# Charge, aromatic rings and a tight corner: a nanobody on a DsrE-like protein

## The starting design and how it sits

The target was a DsrE/DsrF/DrsH-like family protein from Neokomagataea, and the binder a nanobody of 123 residues. Nothing here was measured: the structures are models, and every verdict on binding is a calculation from how a structure prediction model rated the interface. Binder residues are numbered sequentially along the chain, not by an antibody scheme.

Target sequence: MSKPLFISLADNSWQRAHYAFVLAASSLSIGRPVTLFAGGLSVFSLTHQWSNLINITPDHVLIDRNVASLQELRDACLEMGGVFLACEAGMALAKIMPEDLIDGVEASGMVRFLAEIGDNSMIVV

Starting nanobody: QVKLEESGGGSVQAGGSLRLSCAASGHIPRSSAMGWFRQVPGKEREGVARISRSGRYTWYADSVRDRFTISQDNAKNTVYLQMNSLKLEDTAIYYCTLRDFFYRGGVLVEIVWGQGTQVTVSS

This is the structural model for those sequences.
């Protein structure tokens, strides 16, 4: 069994969120299980509409330049069995309801996330 | 490897409709997406519409939103582009594409291209 990758995302930057999903999708594609935890206002990266992130690259730019879009990366992660956790405290801060999250995201807390990590390392993006 | 076979192009008067089809053969990962780019001679190709194989999302360029509808029939590995209310500026070569995000590690999208089909809109 491949060593799992745990990613913590804390920033409301679209650029950081996009790269975190690149890491997640790439890890899944080479067979490493992934759990990504979006804390604070980074929970917006797991919503249907991410317009509240900052420094957004428009989807048409990504598509035209053959770069994977945020939607494409999130979909691919979920199809490959990636686990996305939205921080409950972050959701409260952002006033996000569960129905605002894309399908397949689970609400969770940091304590549960750390318990799942166990002895494994975490990458903070 | 994956091959894409397009059909449905042609000439139509402004305000008219066309339906493009693209049949894929070979293995199509559920993590991939299919869709359409178009190219006006002398300009760069631009994305038109796409649909994820998973069915979780569609995307449309702003210039075609509300006029074009992408759909798929997974049993036939086929995607369709219904183009309504066509305008002169929609005249282009339309290319079916498969975007495979993880062919070589997922950073850049690997794209399979169809041969292209001409759509000509006249007044």

The nanobody sat across three target surfaces: a helical stretch from Gln71 to Met80, rich in acidic residues; a neighboring helical patch around Val22, Ala25 and Ser29; and the loop from Asn66 to Ser69. Arginines met the acidic side. In CDR1, Arg30 paired with Glu79; in CDR2, Arg50 paired with Glu72, and Arg56 with both Asp75 and Glu79; in CDR3, Arg99 paired with Glu72 and hydrogen-bonded to the loop backbone. Tyr57 in CDR2 lay over Gln71, Glu72 and Asp75. Further along CDR3, Phe102 reached Ala25, Ser29, Ala76 and Met80, while Val109 ran beside the loop, backbone to backbone with Asn66.

## CDR1 and the ends of CDR3

The first design carried R30H+F101R, one mutation in CDR1 and one in CDR3. It was predicted to diminish binding, so the starting design remained the template. Arg30 had held a salt bridge to the target's Glu79, and Phe101 had rested on Glu72. The model gave no placement of His30 or Arg101 reliable enough to read. Histidine carries less positive charge than arginine, which may have weakened the pairing with Glu79, but the two mutations cannot be separated.

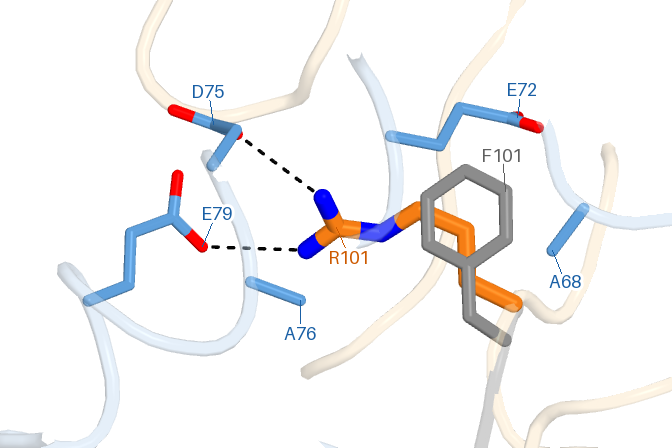
Close-up of F101R, with the old side chain gray, the new one orange and target residues Ala68, Glu72, Asp75, Ala76 and Glu79 blue. The close-ups each come from a single predicted structure, whose polar contacts are dashed; the text follows the consensus of the predictions, so the two can differ.

The second design combined S31V in CDR1 with V107A and I111T in CDR3. Predicted binding was improved, and all three mutations were carried into the template. Val31 kept the contact with the target's Ala76 and added Glu79. Ala107 still touched Val22, now with a backbone-to-backbone hydrogen bond to Ala68. Thr111 exchanged isoleucine's greasy contact with Asn66 for a hydrogen bond, a sensible match of polar with polar. Which of the three mattered most could not be told from this design.

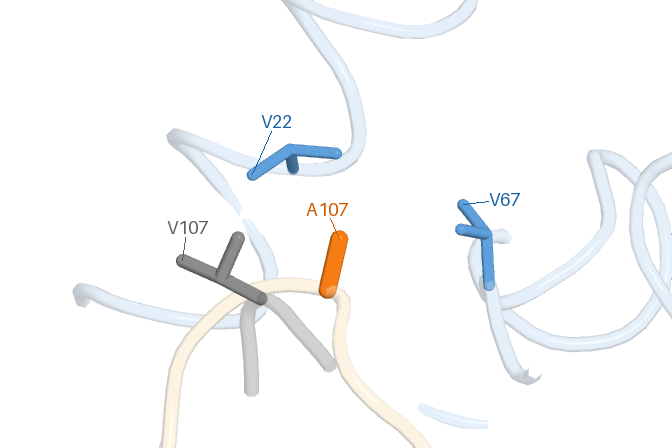
Close-up of V107A, with target residues Val22 and Val67.

## CDR1 and CDR2 over the acidic helix

The next design carried V31L+Y57L+F102R, spread over all three CDRs. It was expected to be a weaker binder, and the template stayed as it was. Leu31 left Ala76 and Glu79 for Met80. Leu57 gave up Gln71 and Glu72 but reached Leu78 and Glu79 while keeping Asp75. Arg102 lost every steady contact that Phe102 had made with Ala25, Ala76 and Met80. The whole nanobody shifted, and Arg30 let go of Glu79. A charged side chain probably suits that mostly nonpolar patch poorly, though three mutations share the result.

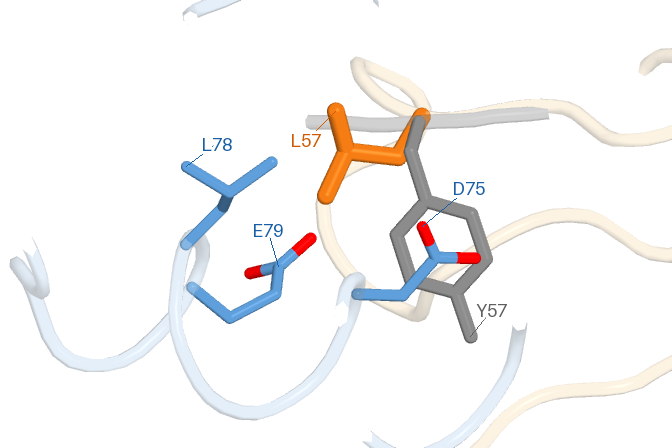
Close-up of Y57L, with the old binder laid onto the new pose and target residues Asp75, Leu78 and Glu79.

A33T in CDR1 and S52T in CDR2 were then tried together. This design was a predicted gain, and both threonines joined the template. Ala33 had made no steady contact, whereas Thr33 hydrogen-bonded to the target's Glu72. Ser52 had only grazed Asp75; Thr52 lay against it. Some contacts of Tyr57 and Trp59 were lost in exchange. The likeliest benefit is a polar partner for Glu72, but the pair was never split.

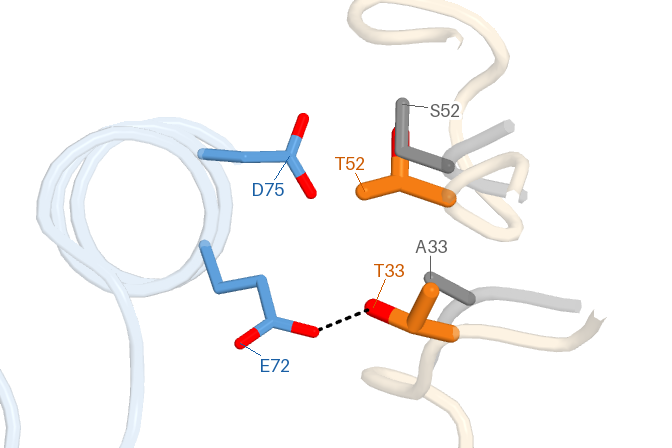
Close-up of S52T and A33T, with target residues Glu72 and Asp75.

Y57S, in CDR2, came next on its own. Predicted binding was reduced, and Tyr57 stayed in the template. Ser57 still touched the target's Gln71 and even gained a hydrogen bond to Asp75, as did Thr52. Meanwhile, Arg56 lost its salt bridge with Asp75. The small serine also gave up the broad aromatic surface of tyrosine, which the new hydrogen bonds apparently did not repay.

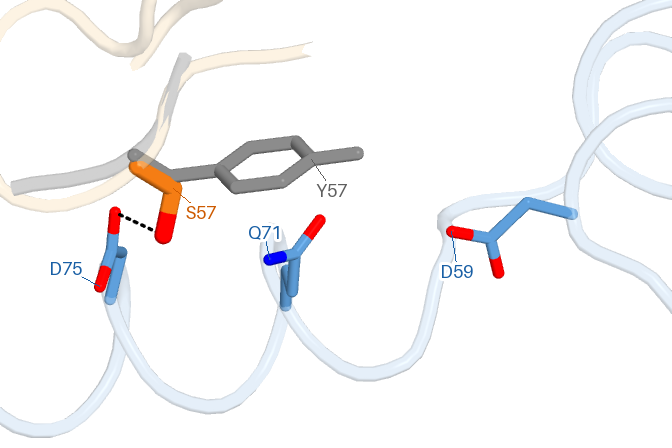
Close-up of Y57S, with target residues Asp59, Gln71 and Asp75.

## The tip of CDR3

T52K+F101Y paired a CDR2 mutation with one in CDR3. The design was predicted to diminish binding severely, and neither change was kept. Lys52 did form a salt bridge with the target's Asp75. Tyr101 swung from Glu72 to Ala25, Ala68, Leu73 and Ala76. But Thr33 lost its hydrogen bond to Glu72, Ser54 lost its own to Asp75, and Arg56 no longer lay against Asp75. The new charge pair seems to have cost more than it brought, although Tyr101 may share the blame.

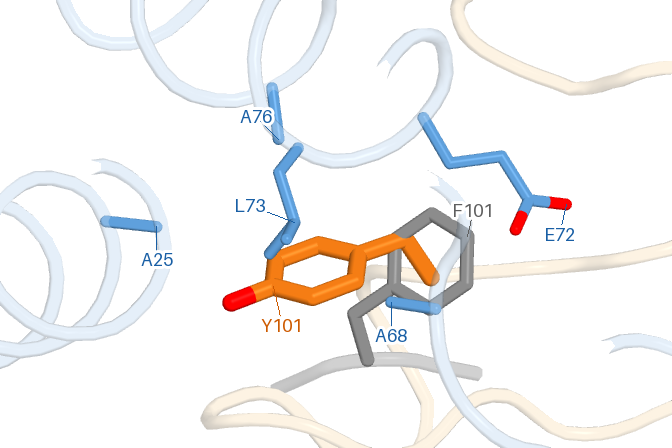
Close-up of F101Y, with target residues Ala25, Ala68, Glu72, Leu73 and Ala76.

R99V tested the CDR3 arginine alone. It was a predicted loss, so Arg99 was retained. Arg99 had combined a salt bridge to the target's Glu72, a hydrogen bond to the backbone of Val67 and contact with Ile63. Val99 did little more than brush Asn66. The pose shifted, and although Arg50 picked up a salt bridge to Glu72, the backbone hydrogen bonds of Ala107 and Val109 to the loop disappeared. Valine has no charge to offer Glu72, which is the simplest explanation.

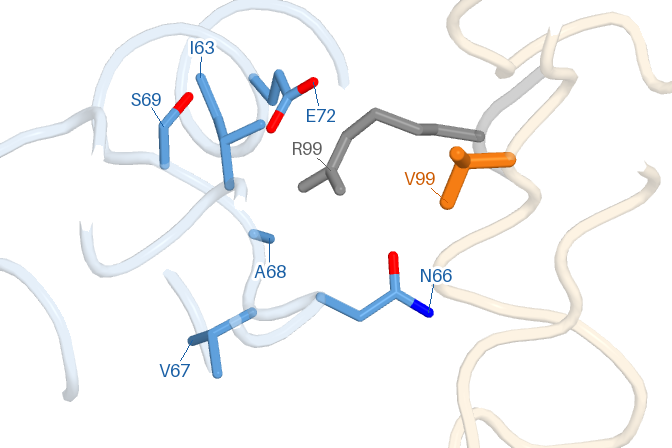
Close-up of R99V, with target residues Ile63, Asn66, Val67, Ala68, Ser69 and Glu72.

F101Q changed the neighboring CDR3 position by itself. This design was expected to be a stronger binder, and Gln101 entered the template. Phe101 had lain against the target's Glu72; Gln101 touched both Glu72 and Ala68. Beside it, Arg99 gained a hydrogen bond to the backbone of Ile63 and contact with Glu72. A polar side chain is probably more at ease than a phenyl ring next to a charged glutamate.

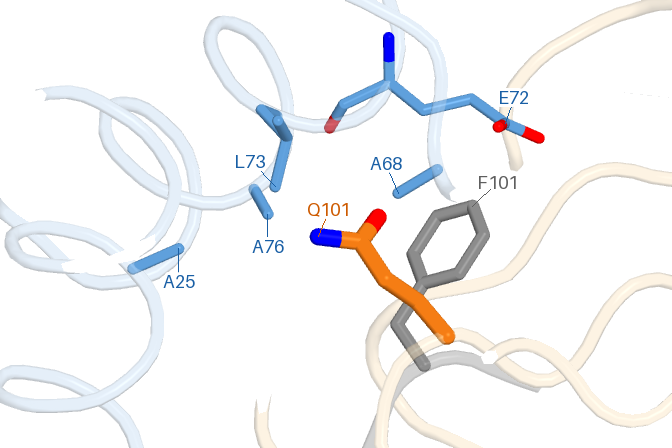
Close-up of F101Q, with target residues Ala25, Ala68, Glu72, Leu73 and Ala76.

On this new template, Y57S was tried once more in CDR2. Predicted binding was reduced here too, and the tyrosine stayed. Ser57 kept the target's Gln71 but lost Asp75. Thr52 gained a hydrogen bond to Asp75, and the backbone of Gly105 gained one to Ser26. This time Arg56 kept its salt bridges, so the loss of tyrosine's aromatic surface looks like the more consistent reason.

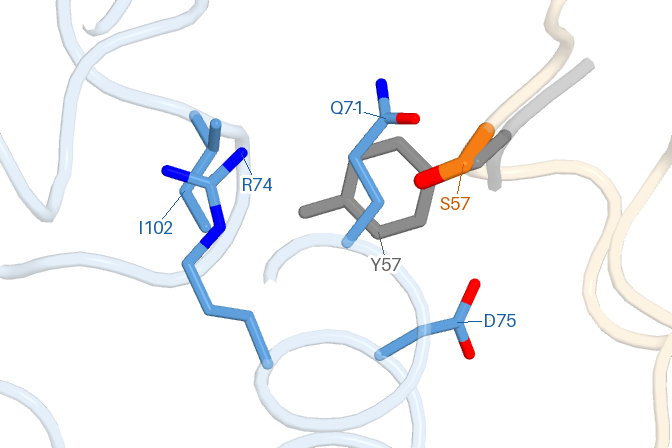
Close-up of Y57S on the newer template, with target residues Gln71, Arg74, Asp75 and Ile102.

F102W exchanged one aromatic residue for a larger one in CDR3. Predicted binding fell steeply, and Phe102 was kept. The phenylalanine had touched the target's Ala25, Ser29, Ala76 and Met80; Trp102 held only Ser29 and Met80. Arg99 also lost its hydrogen bond to the backbone of Ile63. The bulkier ring probably fits poorly among these small residues.

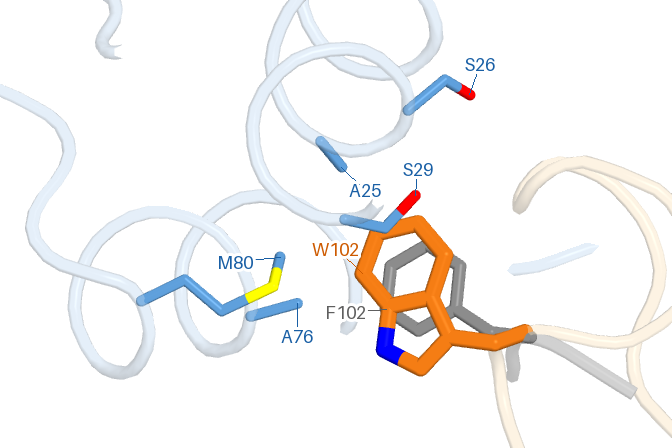
Close-up of F102W, with target residues Ala25, Ser26, Ser29, Ala76 and Met80.

Y103P altered the next residue along CDR3. Predicted binding was essentially unchanged, and the template kept its tyrosine. Neither Tyr103 nor Pro103 made a steady contact with the target, which fits the flat result. The one recorded difference was that Val109 lost its contact with Val67.

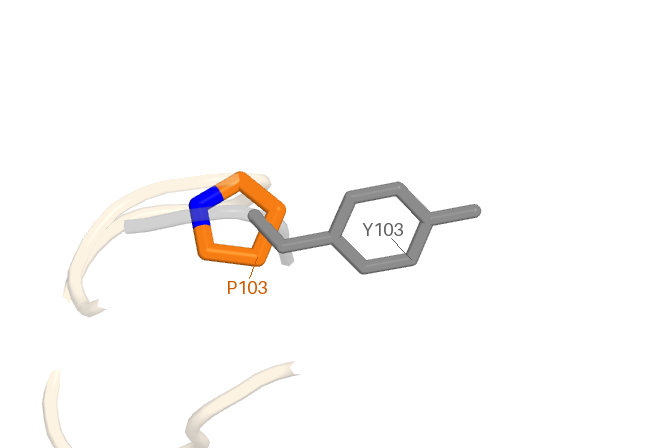
Close-up of Y103P, with no target residue close enough to be drawn.

## CDR2 and CDR3 together

Y57S+Q101F+F102D joined one CDR2 mutation to two in CDR3. The design was predicted to diminish binding, and none of it was carried forward. Ser57 kept the target's Gln71 and hydrogen-bonded to Asp75. Phe101 went back to touching Glu72 alone. Asp102 had no steady contact at all where Phe102 had met four residues, and both Arg30 and Arg99 lost hydrogen bonds to the target's backbone. A negative charge is a poor substitute for an aromatic ring on that patch, but the design does not show how the loss divides among the three.

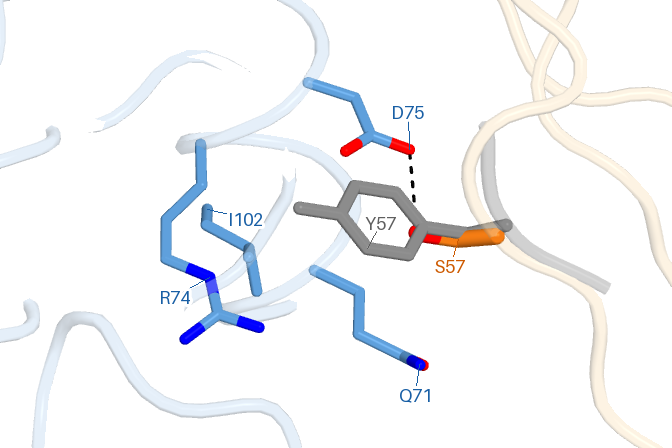
Close-up of Y57S in the triple mutant, with target residues Gln71, Arg74, Asp75 and Ile102.

R50Y+S54N+A107L placed two mutations in CDR2 and one in CDR3. It was a large predicted loss, and the template stood. Tyr50 gained contact with the target's Glu72 and a hydrogen bond to Ser69, Asn54 kept the hydrogen bond to Asp75, and Leu107 kept its listed contacts with Val22 and Ala68. Trp59 even gained neighbors. Arg56, however, lost its salt bridges to Asp75 and Glu79, and that missing charge pairing is a plausible reason, though not one that can be pinned on a single mutation.

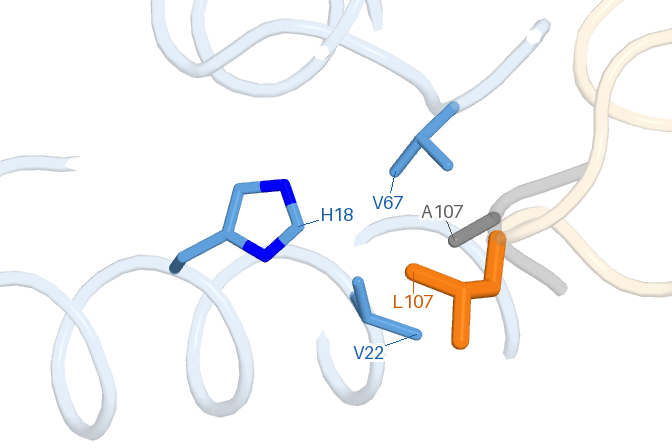
Close-up of A107L, with target residues His18, Val22 and Val67.

## Arg50 and position 107

R50K made a conservative swap in CDR2. The design was nonetheless expected to be a much weaker binder, and Arg50 stayed. Arg50 had lain against the target's Ile63; Lys50 made only fleeting contact with Ile63 and Asp59. Arg30 lost its hydrogen bond to the backbone of Glu79, and Tyr57 and Arg99 each lost a contact. Since lysine keeps the positive charge, charge alone evidently does not account for arginine's value here.

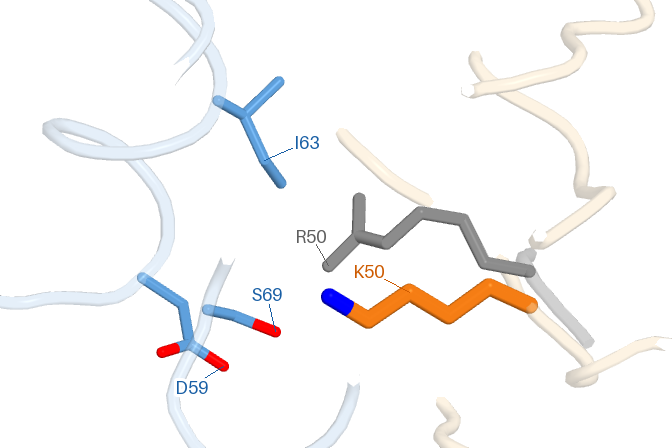
Close-up of R50K, with target residues Asp59, Ile63 and Ser69.

A107V put valine back at a CDR3 position that had become alanine. Predicted binding dropped heavily, and Ala107 was kept. Val107 showed the same contact with the target's Val22 and the same backbone pairing with Ala68. Elsewhere, Ser54 gained Glu79 and Tyr57 lost Asp75. The contacts do not explain so large a drop; valine's extra bulk in a tight spot is a reasonable guess.

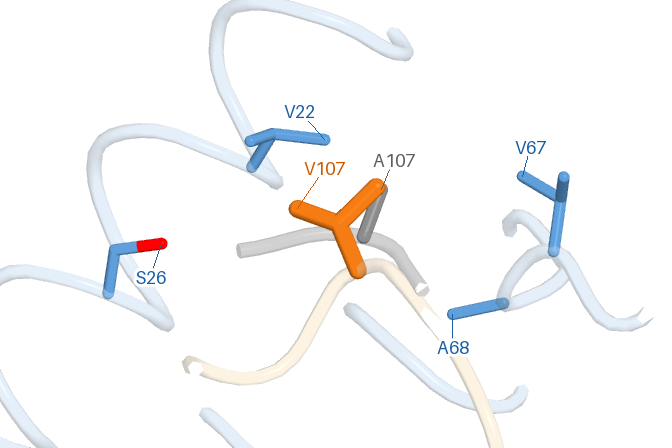
Close-up of A107V, with target residues Val22, Ser26, Val67 and Ala68.

The overall best was therefore the template with S31V+A33T+S52T+F101Q+V107A+I111T, expected to bind far more strongly than the starting design.

Best design: QVKLEESGGGSVQAGGSLRLSCAASGHIPRVSTMGWFRQVPGKEREGVARITRSGRYTWYADSVRDRFTISQDNAKNTVYLQMNSLKLEDTAIYYCTLRDQFYRGGALVETVWGQGTQVTVSS

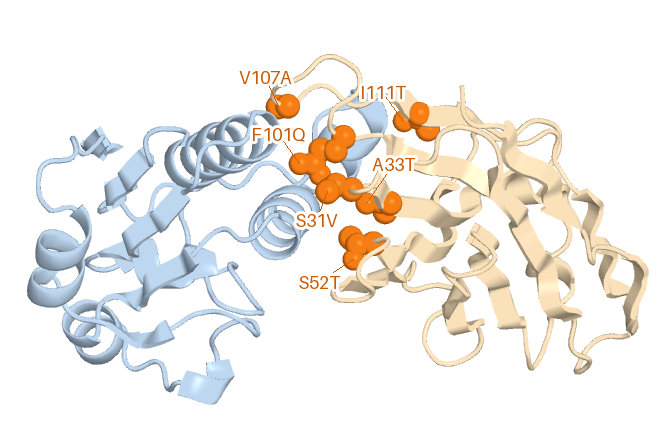
The whole final complex, with the target pale blue, the binder pale orange and the side chains that differ from the start shown as orange spheres.

## What this target wants from a binder

The predictions favor positive charge facing the acidic helix, placed with care. Arg99 answers Glu72 and the loop backbone, and valine could not replace it. Arg50 appears to need arginine itself, since lysine fared much worse. Arg56 was never mutated, but its salt bridges to Asp75 and Glu79 make it worth keeping. Arg30 probably is too, though it was changed only alongside Phe101. Adding charge is no sure gain: Lys52 found Asp75, yet its design did badly.

Position 57 favors an aromatic side chain. Serine was predicted to be worse on two templates when tested alone, whatever hydrogen bonds it gained. Position 102 favors phenylalanine over the patch of Ala25, Ser29, Ala76 and Met80; tryptophan fared far worse, and arginine and aspartate lost contact in designs that also carried other changes. Next door, position 101 favors glutamine over phenylalanine beside Glu72.

Position 107 favors a small side chain: alanine beat valine in a direct test, and leucine appeared only in a poor combination. Threonines at 33, 52 and 111 and valine at 31 arrived in successful groups, so their individual worth is unproven. Position 103 seems free to vary, at least to proline. The predictions advise against trading away the arginines, enlarging residue 107, or putting charge or extra bulk at 102.